# Exploring a minibinder against an Arcobacter DUF302 protein

The target is a DUF302 domain-containing protein from Arcobacter, and the sequence shown may be just one domain of it. The binder is a 64-residue minibinder.

Target sequence: MQYMEMTTKSVQEVIDSLKEISPKYKFGIQHIHNITETLKSKGIELENECQIVDICNPIIAEKFLSEDMSLSIVMPCKISVYTQDGETIIAMNSLVQLVDDINPDLIEIAQEVQEQLLEIIDEIK

Starting design: DIGEQGRKTREAIRNGDEEAARRYLKEYLRMYAKLPPEERELWKPTMLALINALHELKRALKAQ

Predicted starting complex, target first:
């Protein structure tokens, strides 16, 4: 299951807003992967822009990993920001669904994290 | 009964009662997590729909 939001902002404007807003929710941006530029550096032209943001709250990450290290495969949370048909899309997988597929005992925490990430997305879009 | 808990959660959402909806959803998720795997697969679409409904309620209330 995906959450998707459309915006009139550019991809870079969304990324800049994430950098500004995410600390208010105690989330840090760990990495930003500019897929378009990476492919271009390897001689591959991607018509659309795509940047993938790895975002994490270290206290929550510790809660998950102290209970179940196998959850590392769904961490850090990823927010995808890309263009399609002249629009900018902000997308995220359901963390609740990802965690439910691995360890249902932790879905309550996953729902709280997902709610915070969706609030960030609503604020930046 | 997880079905009844789900109905309580939906009713709180319909009534615009975010605090009650959040409490009932937390209990629903605790009940869901304790289900056998086959029952979790049965209730998974409902579980995800309740989470989405709470999210949409919060968005609607924030826009006021």
């Amino acid at each position: 299951m995906q959450y998707m939001e459309m915006t009139t902002k550019s991809v870079q404007e969304v990324i800049d807003s994430l950098k500004e807003i995410s600390p208010k929710y105690k989330f840090g941006i760990q990495h930003i992967h500019n897929i378009t530029e990476t492919l271009k550096s390897k001689g591959i032209e991607l018509e659309n822009e795509c940047q993938i943001v790895d975002i994490c709250n270290p206290i929550i990450a510790e809660k998950f990993l102290s209970e179940d290290m196998s959850l590392s495969i769904v961490m850090p949370c990823k927010i995808s920001v890309y263009t399609q048909d002249g629009e900018t899309i902000i997308a995220m997988n359901s963390l609740v669904q990802l965690v439910d597929d691995i360890n249902p005992d932790l879905i309550e925490i996953a729902q709280e994290v997902q709610e915070q990430l969706l609030e960030i997305i609503d604020e930046i879009k | 009964d997880i079905g009844e808990q789900g109905r309580k959660t939906r009713e709180a959402i319909r009534n615009g009662d975010e605090e009650a909806a959040r409490r009932y959803l937390k209990e629903y998720l605790r009940m869901y997590a304790k289900l056998p795997p086959e029952e979790r697969e049965l209730w998974k679409p409902t579980m995800l729909a309740l989470i989405n409904a709470l999210h949409e309620l919060k968005r609607a209330l924030k826009a006021q």

All structures and binding effects described here come from computer prediction, and none from a laboratory measurement.

The starting design meets a largely helical, acidic face of the target with its second and third helices. From helix 2, binder Leu25 and Leu29 rest against target Gln111, while binder Tyr32 reaches target Asp100 and Ile107. From helix 3, binder Met47, Leu48 and Ile51 cover a patch that includes target Met1, Val96 and Gln97, and binder His55 lies against target Leu118. Around them, the binder's Lys26, Arg30, Lys44, Lys58 and Arg59 form salt bridges with the target's acidic side chains.

Each step makes a mutation in the binder and compares the result with the parent sequence, meaning the best design up to that point.

## Step 1: Trp43Tyr

Is binding up, down or flat after Trp43Tyr?

Prediction: Flat. Binder position 43 lies in helix 3, where neither tryptophan nor the smaller tyrosine keeps a steady contact with the target. Exchanging these aromatic rings therefore seems to leave the interface with nothing to gain or lose. The parent sequence stays as it is.

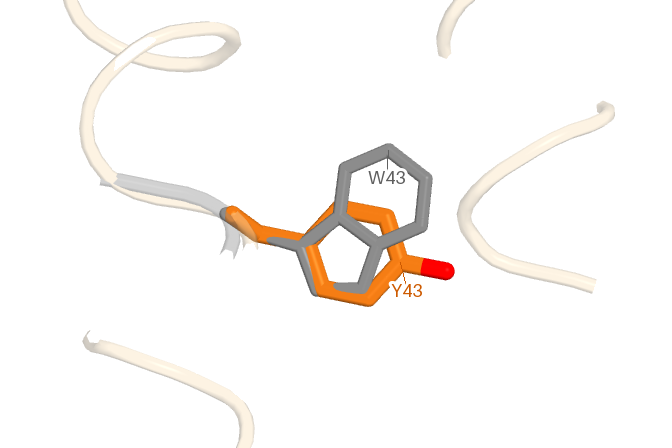
Trp43Tyr with no target residue near enough to draw; in the close-ups, the old side chain is gray, the new one orange and target residues blue. Throughout, dashed lines are the polar contacts of just the one model drawn; the description keeps to bonds found in a majority of the models.

## Step 2: Leu25Lys

Is the Leu25Lys variant a weaker or stronger partner for the target?

Prediction: Weaker, it appears. Binder Leu25, in helix 2, rests against target Gln111. Lysine keeps that contact and adds a hydrogen bond to the same residue, but binder Arg30 stops nestling against target Glu108. The new bond may not repay the cost of putting a charged, flexible side chain where a compact hydrophobic one sat. Leucine is kept.

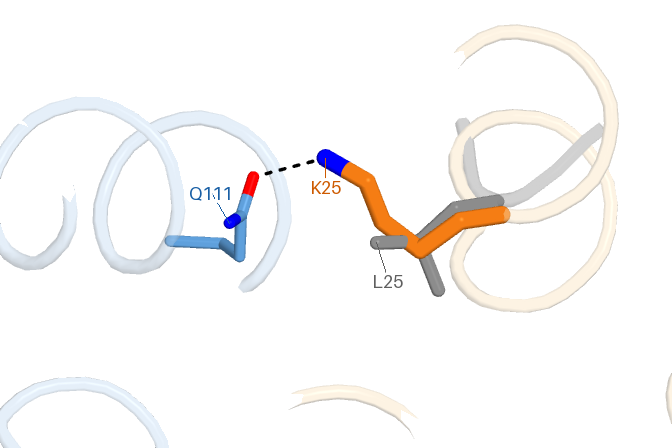
Leu25Lys beside target Gln111.

## Step 3: Leu54His

How would you characterise the binding outcome of Leu54His?

Prediction: Unchanged binding. Binder Leu54, in helix 3, only grazes target Gln111 and Glu115, and histidine grazes Gln111 alone. With so little surface involved, a more polar side chain apparently makes little difference. The mutation is not carried forward.

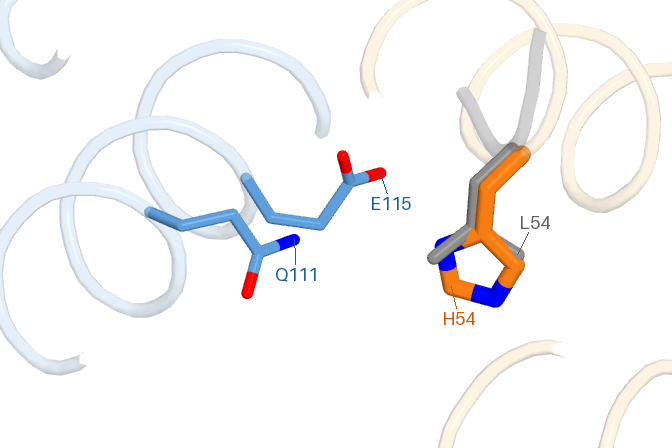
Leu54His with target Gln111 and Glu115.

## Step 4: His55Arg

Would His55Arg hurt how this binder sticks to the target?

Prediction: No, it should actually help. Binder His55, in helix 3, lies against target Leu118. Arginine preserves that contact, also leans on target Tyr3, and forms salt bridges with target Glu5 and Asp122. Elsewhere, binder Asn52 loses its contact with target Met1.

Arginine is longer than histidine and reliably positive. That probably suits this site, since its hydrocarbon stem can cover the leucine while its tip reaches the acidic groups beyond. The His55Arg variant becomes the parent sequence.

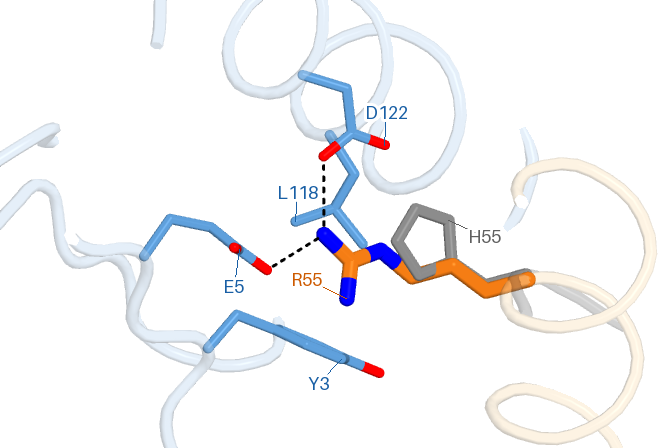
His55Arg among target Tyr3, Glu5, Leu118 and Asp122.

## Step 5: Leu48Phe

What is the likely effect of Leu48Phe?

Prediction: Likely a gain in binding. In the current parent sequence, binder Leu48 in helix 3 touches only target Met1. Phenylalanine spreads across target Met1, Val96 and Gln97, and its broad ring plausibly buries more of this patch.

The predicted gain comes even though binder Lys44 loses its salt bridge to target Asp101 and binder Arg55 loses contact with target Tyr3. The parent sequence now carries both His55Arg and Leu48Phe.

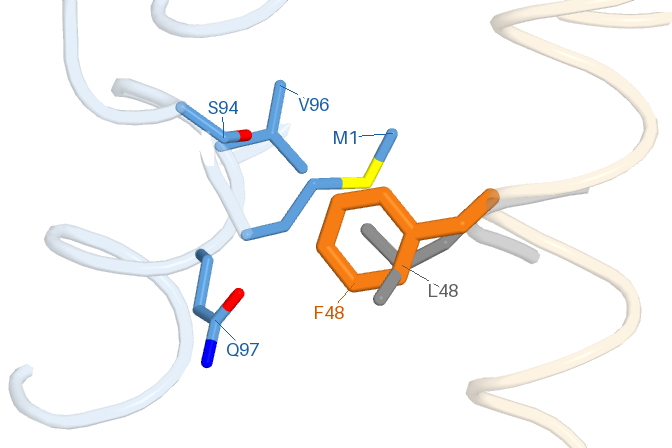
Leu48Phe among target Met1, Ser94, Val96 and Gln97.

## Step 6: Arg22Lys

Is binding up, down or flat after Arg22Lys?

Prediction: Flat. In the parent sequence, binder Arg22 in helix 2 forms a salt bridge with target Glu115. Lysine keeps the positive charge but makes no lasting contact. The bridge seems to add little, perhaps because binder Lys58 also pairs with that glutamate. Arginine remains in place.

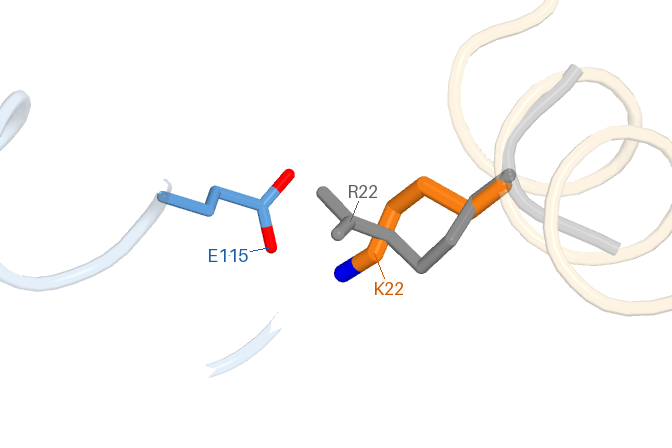
Arg22Lys near target Glu115.

## Step 7: Lys58Leu

Is the Lys58Leu variant a weaker or stronger partner for the target?

Prediction: Apparently neither. Binder Lys58, in helix 3, lies along target Glu115 and forms salt bridges with it and with target Glu119. Leucine still rests against Glu115 but has no charge to pair with either. Salt bridges often bring little net benefit when water can satisfy the charges nearly as well, which may be the case here. The parent sequence keeps lysine.

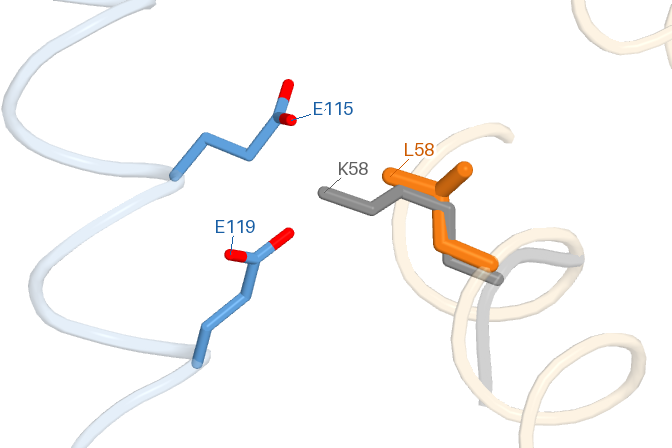
Lys58Leu with target Glu115 and Glu119.

## Step 8: Lys58Arg

How would you characterise the binding outcome of Lys58Arg?

Prediction: Unchanged binding. Arginine reproduces what binder Lys58 does, lying against target Glu115 and pairing with both Glu115 and Glu119. Together with the leucine result, this suggests that position 58 is tolerant of different side chains, charged or not. Lysine again stays.

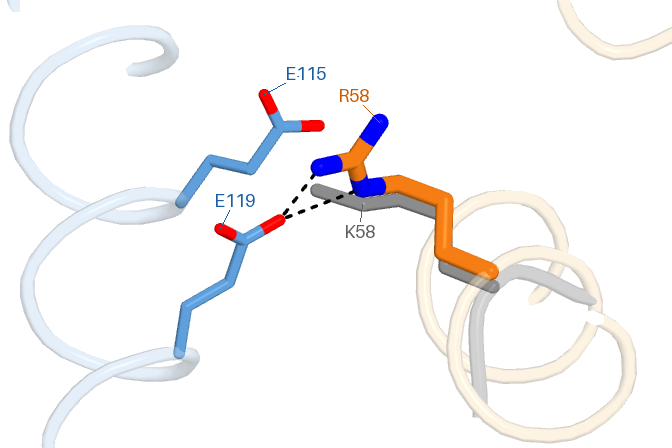
Lys58Arg with target Glu115 and Glu119.

## Step 9: Ile51Lys

Would Ile51Lys hurt how this binder sticks to the target?

Prediction: Yes, it is expected to hurt badly. Binder Ile51 sits in helix 3, fitted against target Val96 and Gln111. With lysine there, the binder cannot be placed on the target with any confidence, so there are no new contacts to interpret. A reasonable inference is that this spot needs a snug hydrophobic side chain and cannot accommodate a long, charged one. Isoleucine is kept.

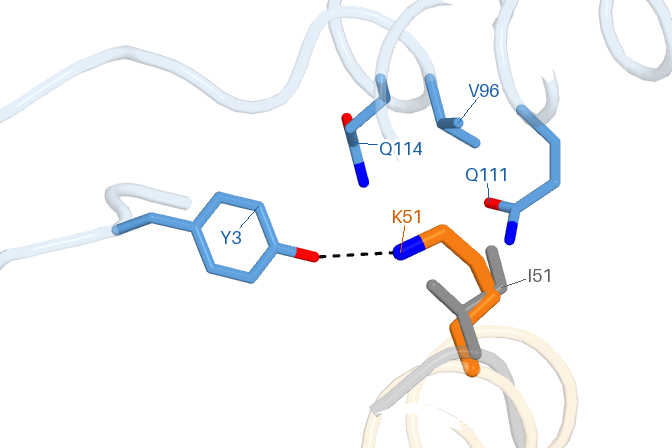
Ile51Lys with target Tyr3, Val96, Gln111 and Gln114.

## Step 10: Leu25His

What is the likely effect of Leu25His?

Prediction: Likely a loss in binding. In this parent sequence, binder Leu25 only brushes target Gln111, and histidine presses against it more fully. Binder Lys44 regains its salt bridge to target Asp101, while binder Lys58 shifts its close contact from target Glu115 to Glu119.

These contacts do not explain the loss. Since both lysine and histidine fare worse, the position may prefer a hydrophobic residue, possibly to support the binder's own fold. Leucine stays.

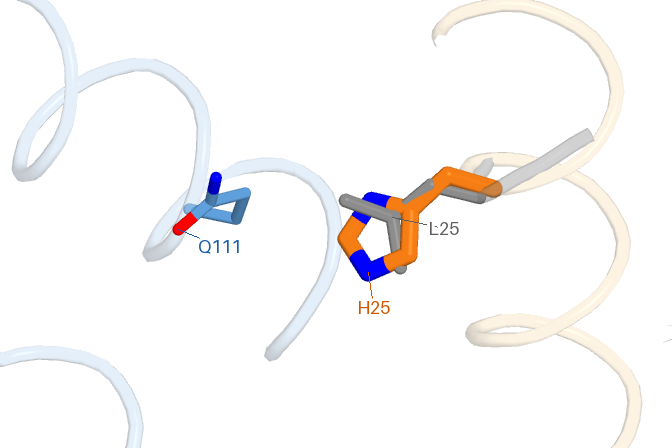
Leu25His beside target Gln111.

## Step 11: Arg59Glu

Is binding up, down or flat after Arg59Glu?

Prediction: Down. Binder Arg59, late in helix 3, forms salt bridges with target Glu5 and Asp122, although it also sits near the positive target Lys125. Glutamate gives up those bridges and sets its own negative charge against Asp122. Binder Arg55 now lies close to the like charge of target Lys125, and binder Lys58 gains a contact with target Glu119.

Replacing attraction with repulsion at this acidic site is the likeliest cause of the loss. The parent sequence retains arginine.

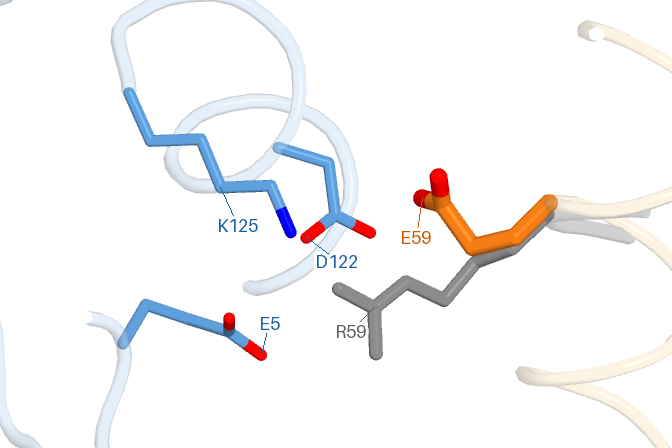
Arg59Glu with target Glu5, Asp122 and Lys125.

## Step 12: Leu54Arg

Is the Leu54Arg variant a weaker or stronger partner for the target?

Prediction: Apparently neither. Binder Leu54 makes only glancing contact with target Glu115, whereas arginine forms a salt bridge with it. At the same time, binder Glu18 comes close to that negatively charged target residue. The attraction and repulsion may offset each other, or pairing with Glu115 may simply be worth little, as steps 6 and 7 suggest. The mutation is set aside.

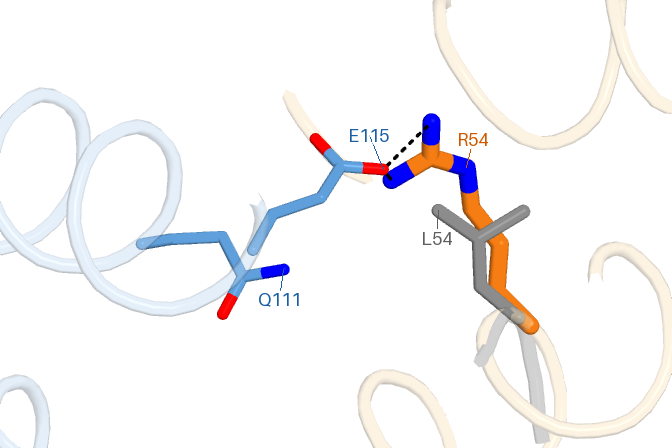
Leu54Arg with target Gln111 and Glu115.

## Step 13: Met47Gln

How would you characterise the binding outcome of Met47Gln?

Prediction: Impaired binding. Binder Met47, in helix 3, sits firmly against target Val96. Glutamine makes only light contact with target Val96, Asp100 and Ile107. The side chains are similar in length, but a polar amide is a poor match for valine, so the loss probably reflects weaker hydrophobic packing. Methionine is kept.

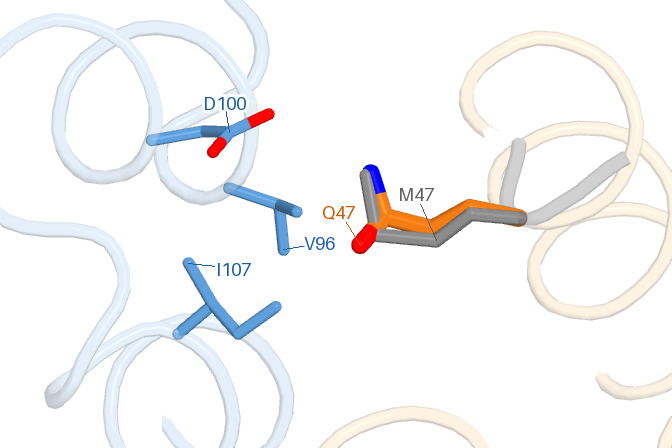
Met47Gln among target Val96, Asp100 and Ile107.

## Step 14: Arg55Ala

Would Arg55Ala hurt how this binder sticks to the target?

Prediction: Yes, it is expected to hurt. Binder Arg55 covers target Leu118 and pairs with target Glu5 and Asp122. Alanine is too short to hold any of these contacts, and a salt bridge gained between binder Lys26 and target Glu112 apparently fails to compensate. This agrees with step 4, though it cannot separate the value of arginine's charge from that of its packing. Arginine stays.

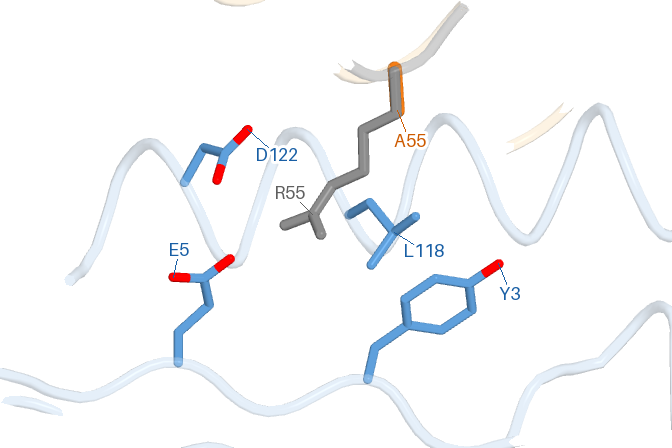
Arg55Ala among target Tyr3, Glu5, Leu118 and Asp122.

## Step 15: Phe48Arg

What is the likely effect of Phe48Arg?

Prediction: Likely a large loss in binding. Binder Phe48 lies across target Met1, Val96 and Gln97. Arginine still touches Met1 and makes a hydrogen bond to Gln97, but no longer lies snugly against Val96 or Gln97.

Both side chains are large, so size alone seems insufficient. Leucine, phenylalanine and arginine together point to a site that rewards broad hydrophobic coverage and tolerates a positive charge poorly. Phenylalanine remains.

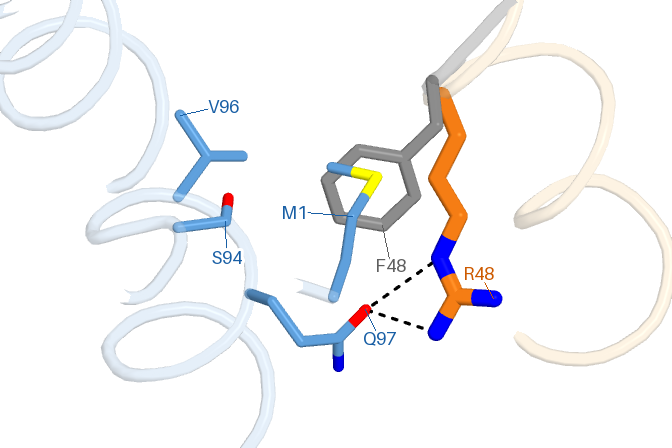
Phe48Arg among target Met1, Ser94, Val96 and Gln97.

## Step 16: Ile51Thr

Is binding up, down or flat after Ile51Thr?

Prediction: Down, and sharply. Threonine gives up binder Ile51's close fit against target Val96 and Gln111, and merely skims target Tyr3, Gln111 and Gln114. Elsewhere, binder Leu25 settles against target Gln111, binder Lys26 pairs with target Glu112, and binder Glu18 approaches the like charge of target Glu115.

Threonine is branched like isoleucine, but smaller and polar. Its result, alongside that of lysine, suggests that this position needs well-fitted hydrophobic bulk. The parent sequence keeps isoleucine.

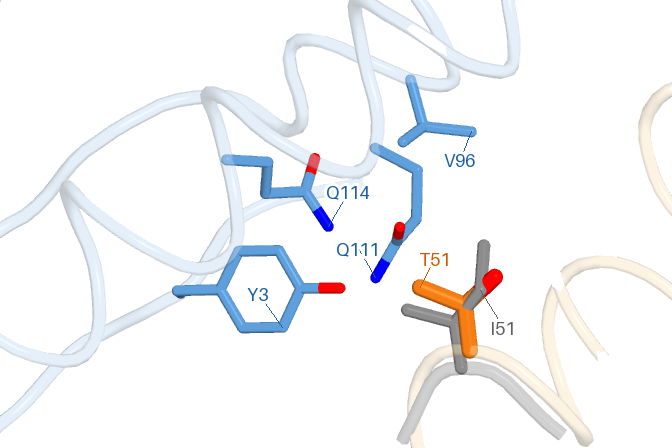
Ile51Thr with target Tyr3, Val96, Gln111 and Gln114.

## Step 17: Tyr32Phe

Is the Tyr32Phe variant a weaker or stronger partner for the target?

Prediction: Weaker, it appears. Binder Tyr32, in helix 2, rests against target Asp100 and Ile107 and makes a hydrogen bond to Asp100. Phenylalanine keeps the Ile107 contact but loses its hold on Asp100. The side chains differ only by a hydroxyl group, which points to that group's interaction with the aspartate as a real contributor in the model. Tyrosine is kept.

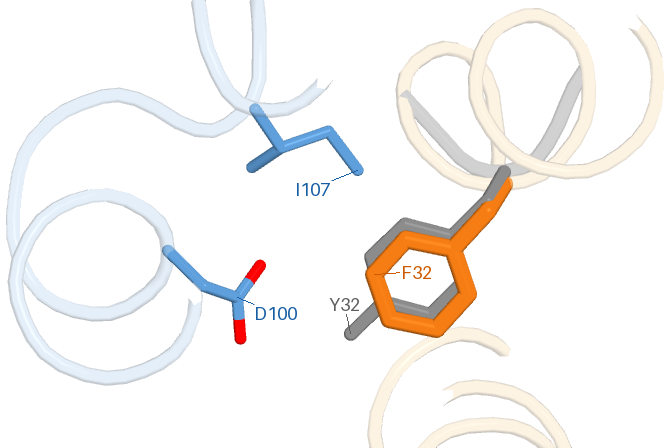
Tyr32Phe with target Asp100 and Ile107.

## Step 18: Leu54Ile

How would you characterise the binding outcome of Leu54Ile?

Prediction: Unchanged binding. Binder Leu54 just brushes target Glu115, and isoleucine has no consistent contact with the target. Binder Leu25 gains a firmer contact with target Gln111, while binder Lys58 stops lying against target Glu115. With histidine, arginine and isoleucine all performing about as well as leucine, position 54 looks peripheral. The parent sequence is unchanged.

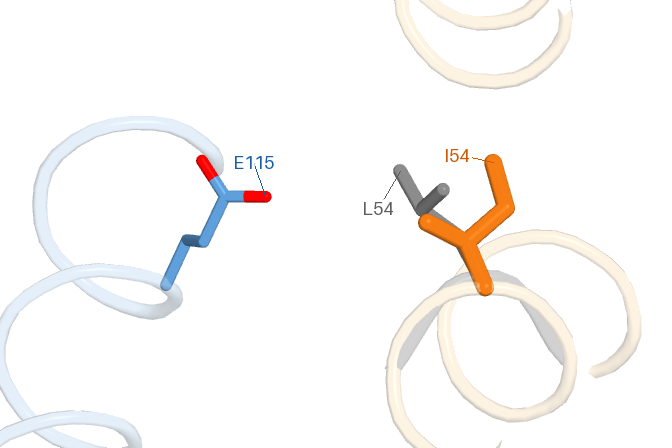
Leu54Ile near target Glu115.

## The final design

The best design overall is the starting sequence with His55Arg and Leu48Phe. It is predicted to bind far better than the start, and its interface is modelled with confidence.

Final sequence: DIGEQGRKTREAIRNGDEEAARRYLKEYLRMYAKLPPEERELWKPTMFALINALRELKRALKAQ

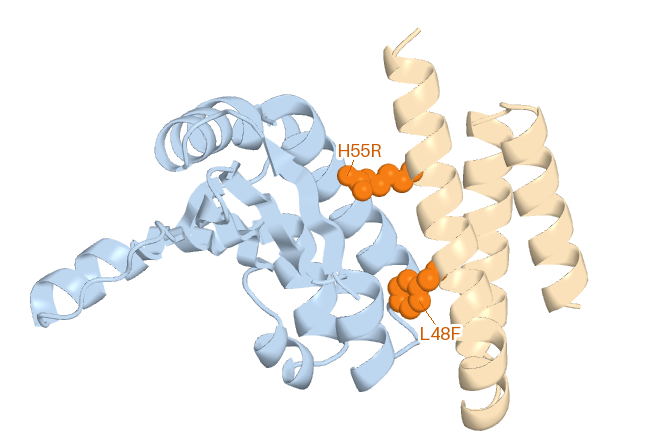
The whole final complex, with the target in pale blue, the binder in pale orange and the side chains that differ from the start as orange spheres.

## What this target wants from a binder

The predictions favor hydrophobic side chains around target Val96, supplied by binder Met47, Phe48 and Ile51. Position 48 does best with a broad aromatic ring that also covers target Met1 and Gln97, and position 51 with isoleucine fitted against target Val96 and Gln111. Avoid polar or charged replacements in this cluster, especially at 48 and 51, where the predicted losses are largest.

In helix 2, the predictions favor tyrosine at binder position 32, with its ring against target Ile107 and its hydroxyl available to target Asp100. At position 25 they prefer leucine to lysine or histidine, although the reason is less clear.

Positive charge is favored in a specific place, opposite target Glu5 and Asp122. Binder Arg55 and Arg59 both reach these residues, and Arg55 also covers target Leu118. Avoid a very short side chain at 55 or an acidic one at 59.

By contrast, adding or removing individual salt bridges around target Glu115 and Glu119 makes little predicted difference. Binder positions 22, 54 and 58 accept the mutations tried, as does position 43, which has no steady target contact. Binder Leu29, Arg30, Arg40, Lys44 and Asn52 also touch the target in the final model, but they are never mutated here, so their importance remains open.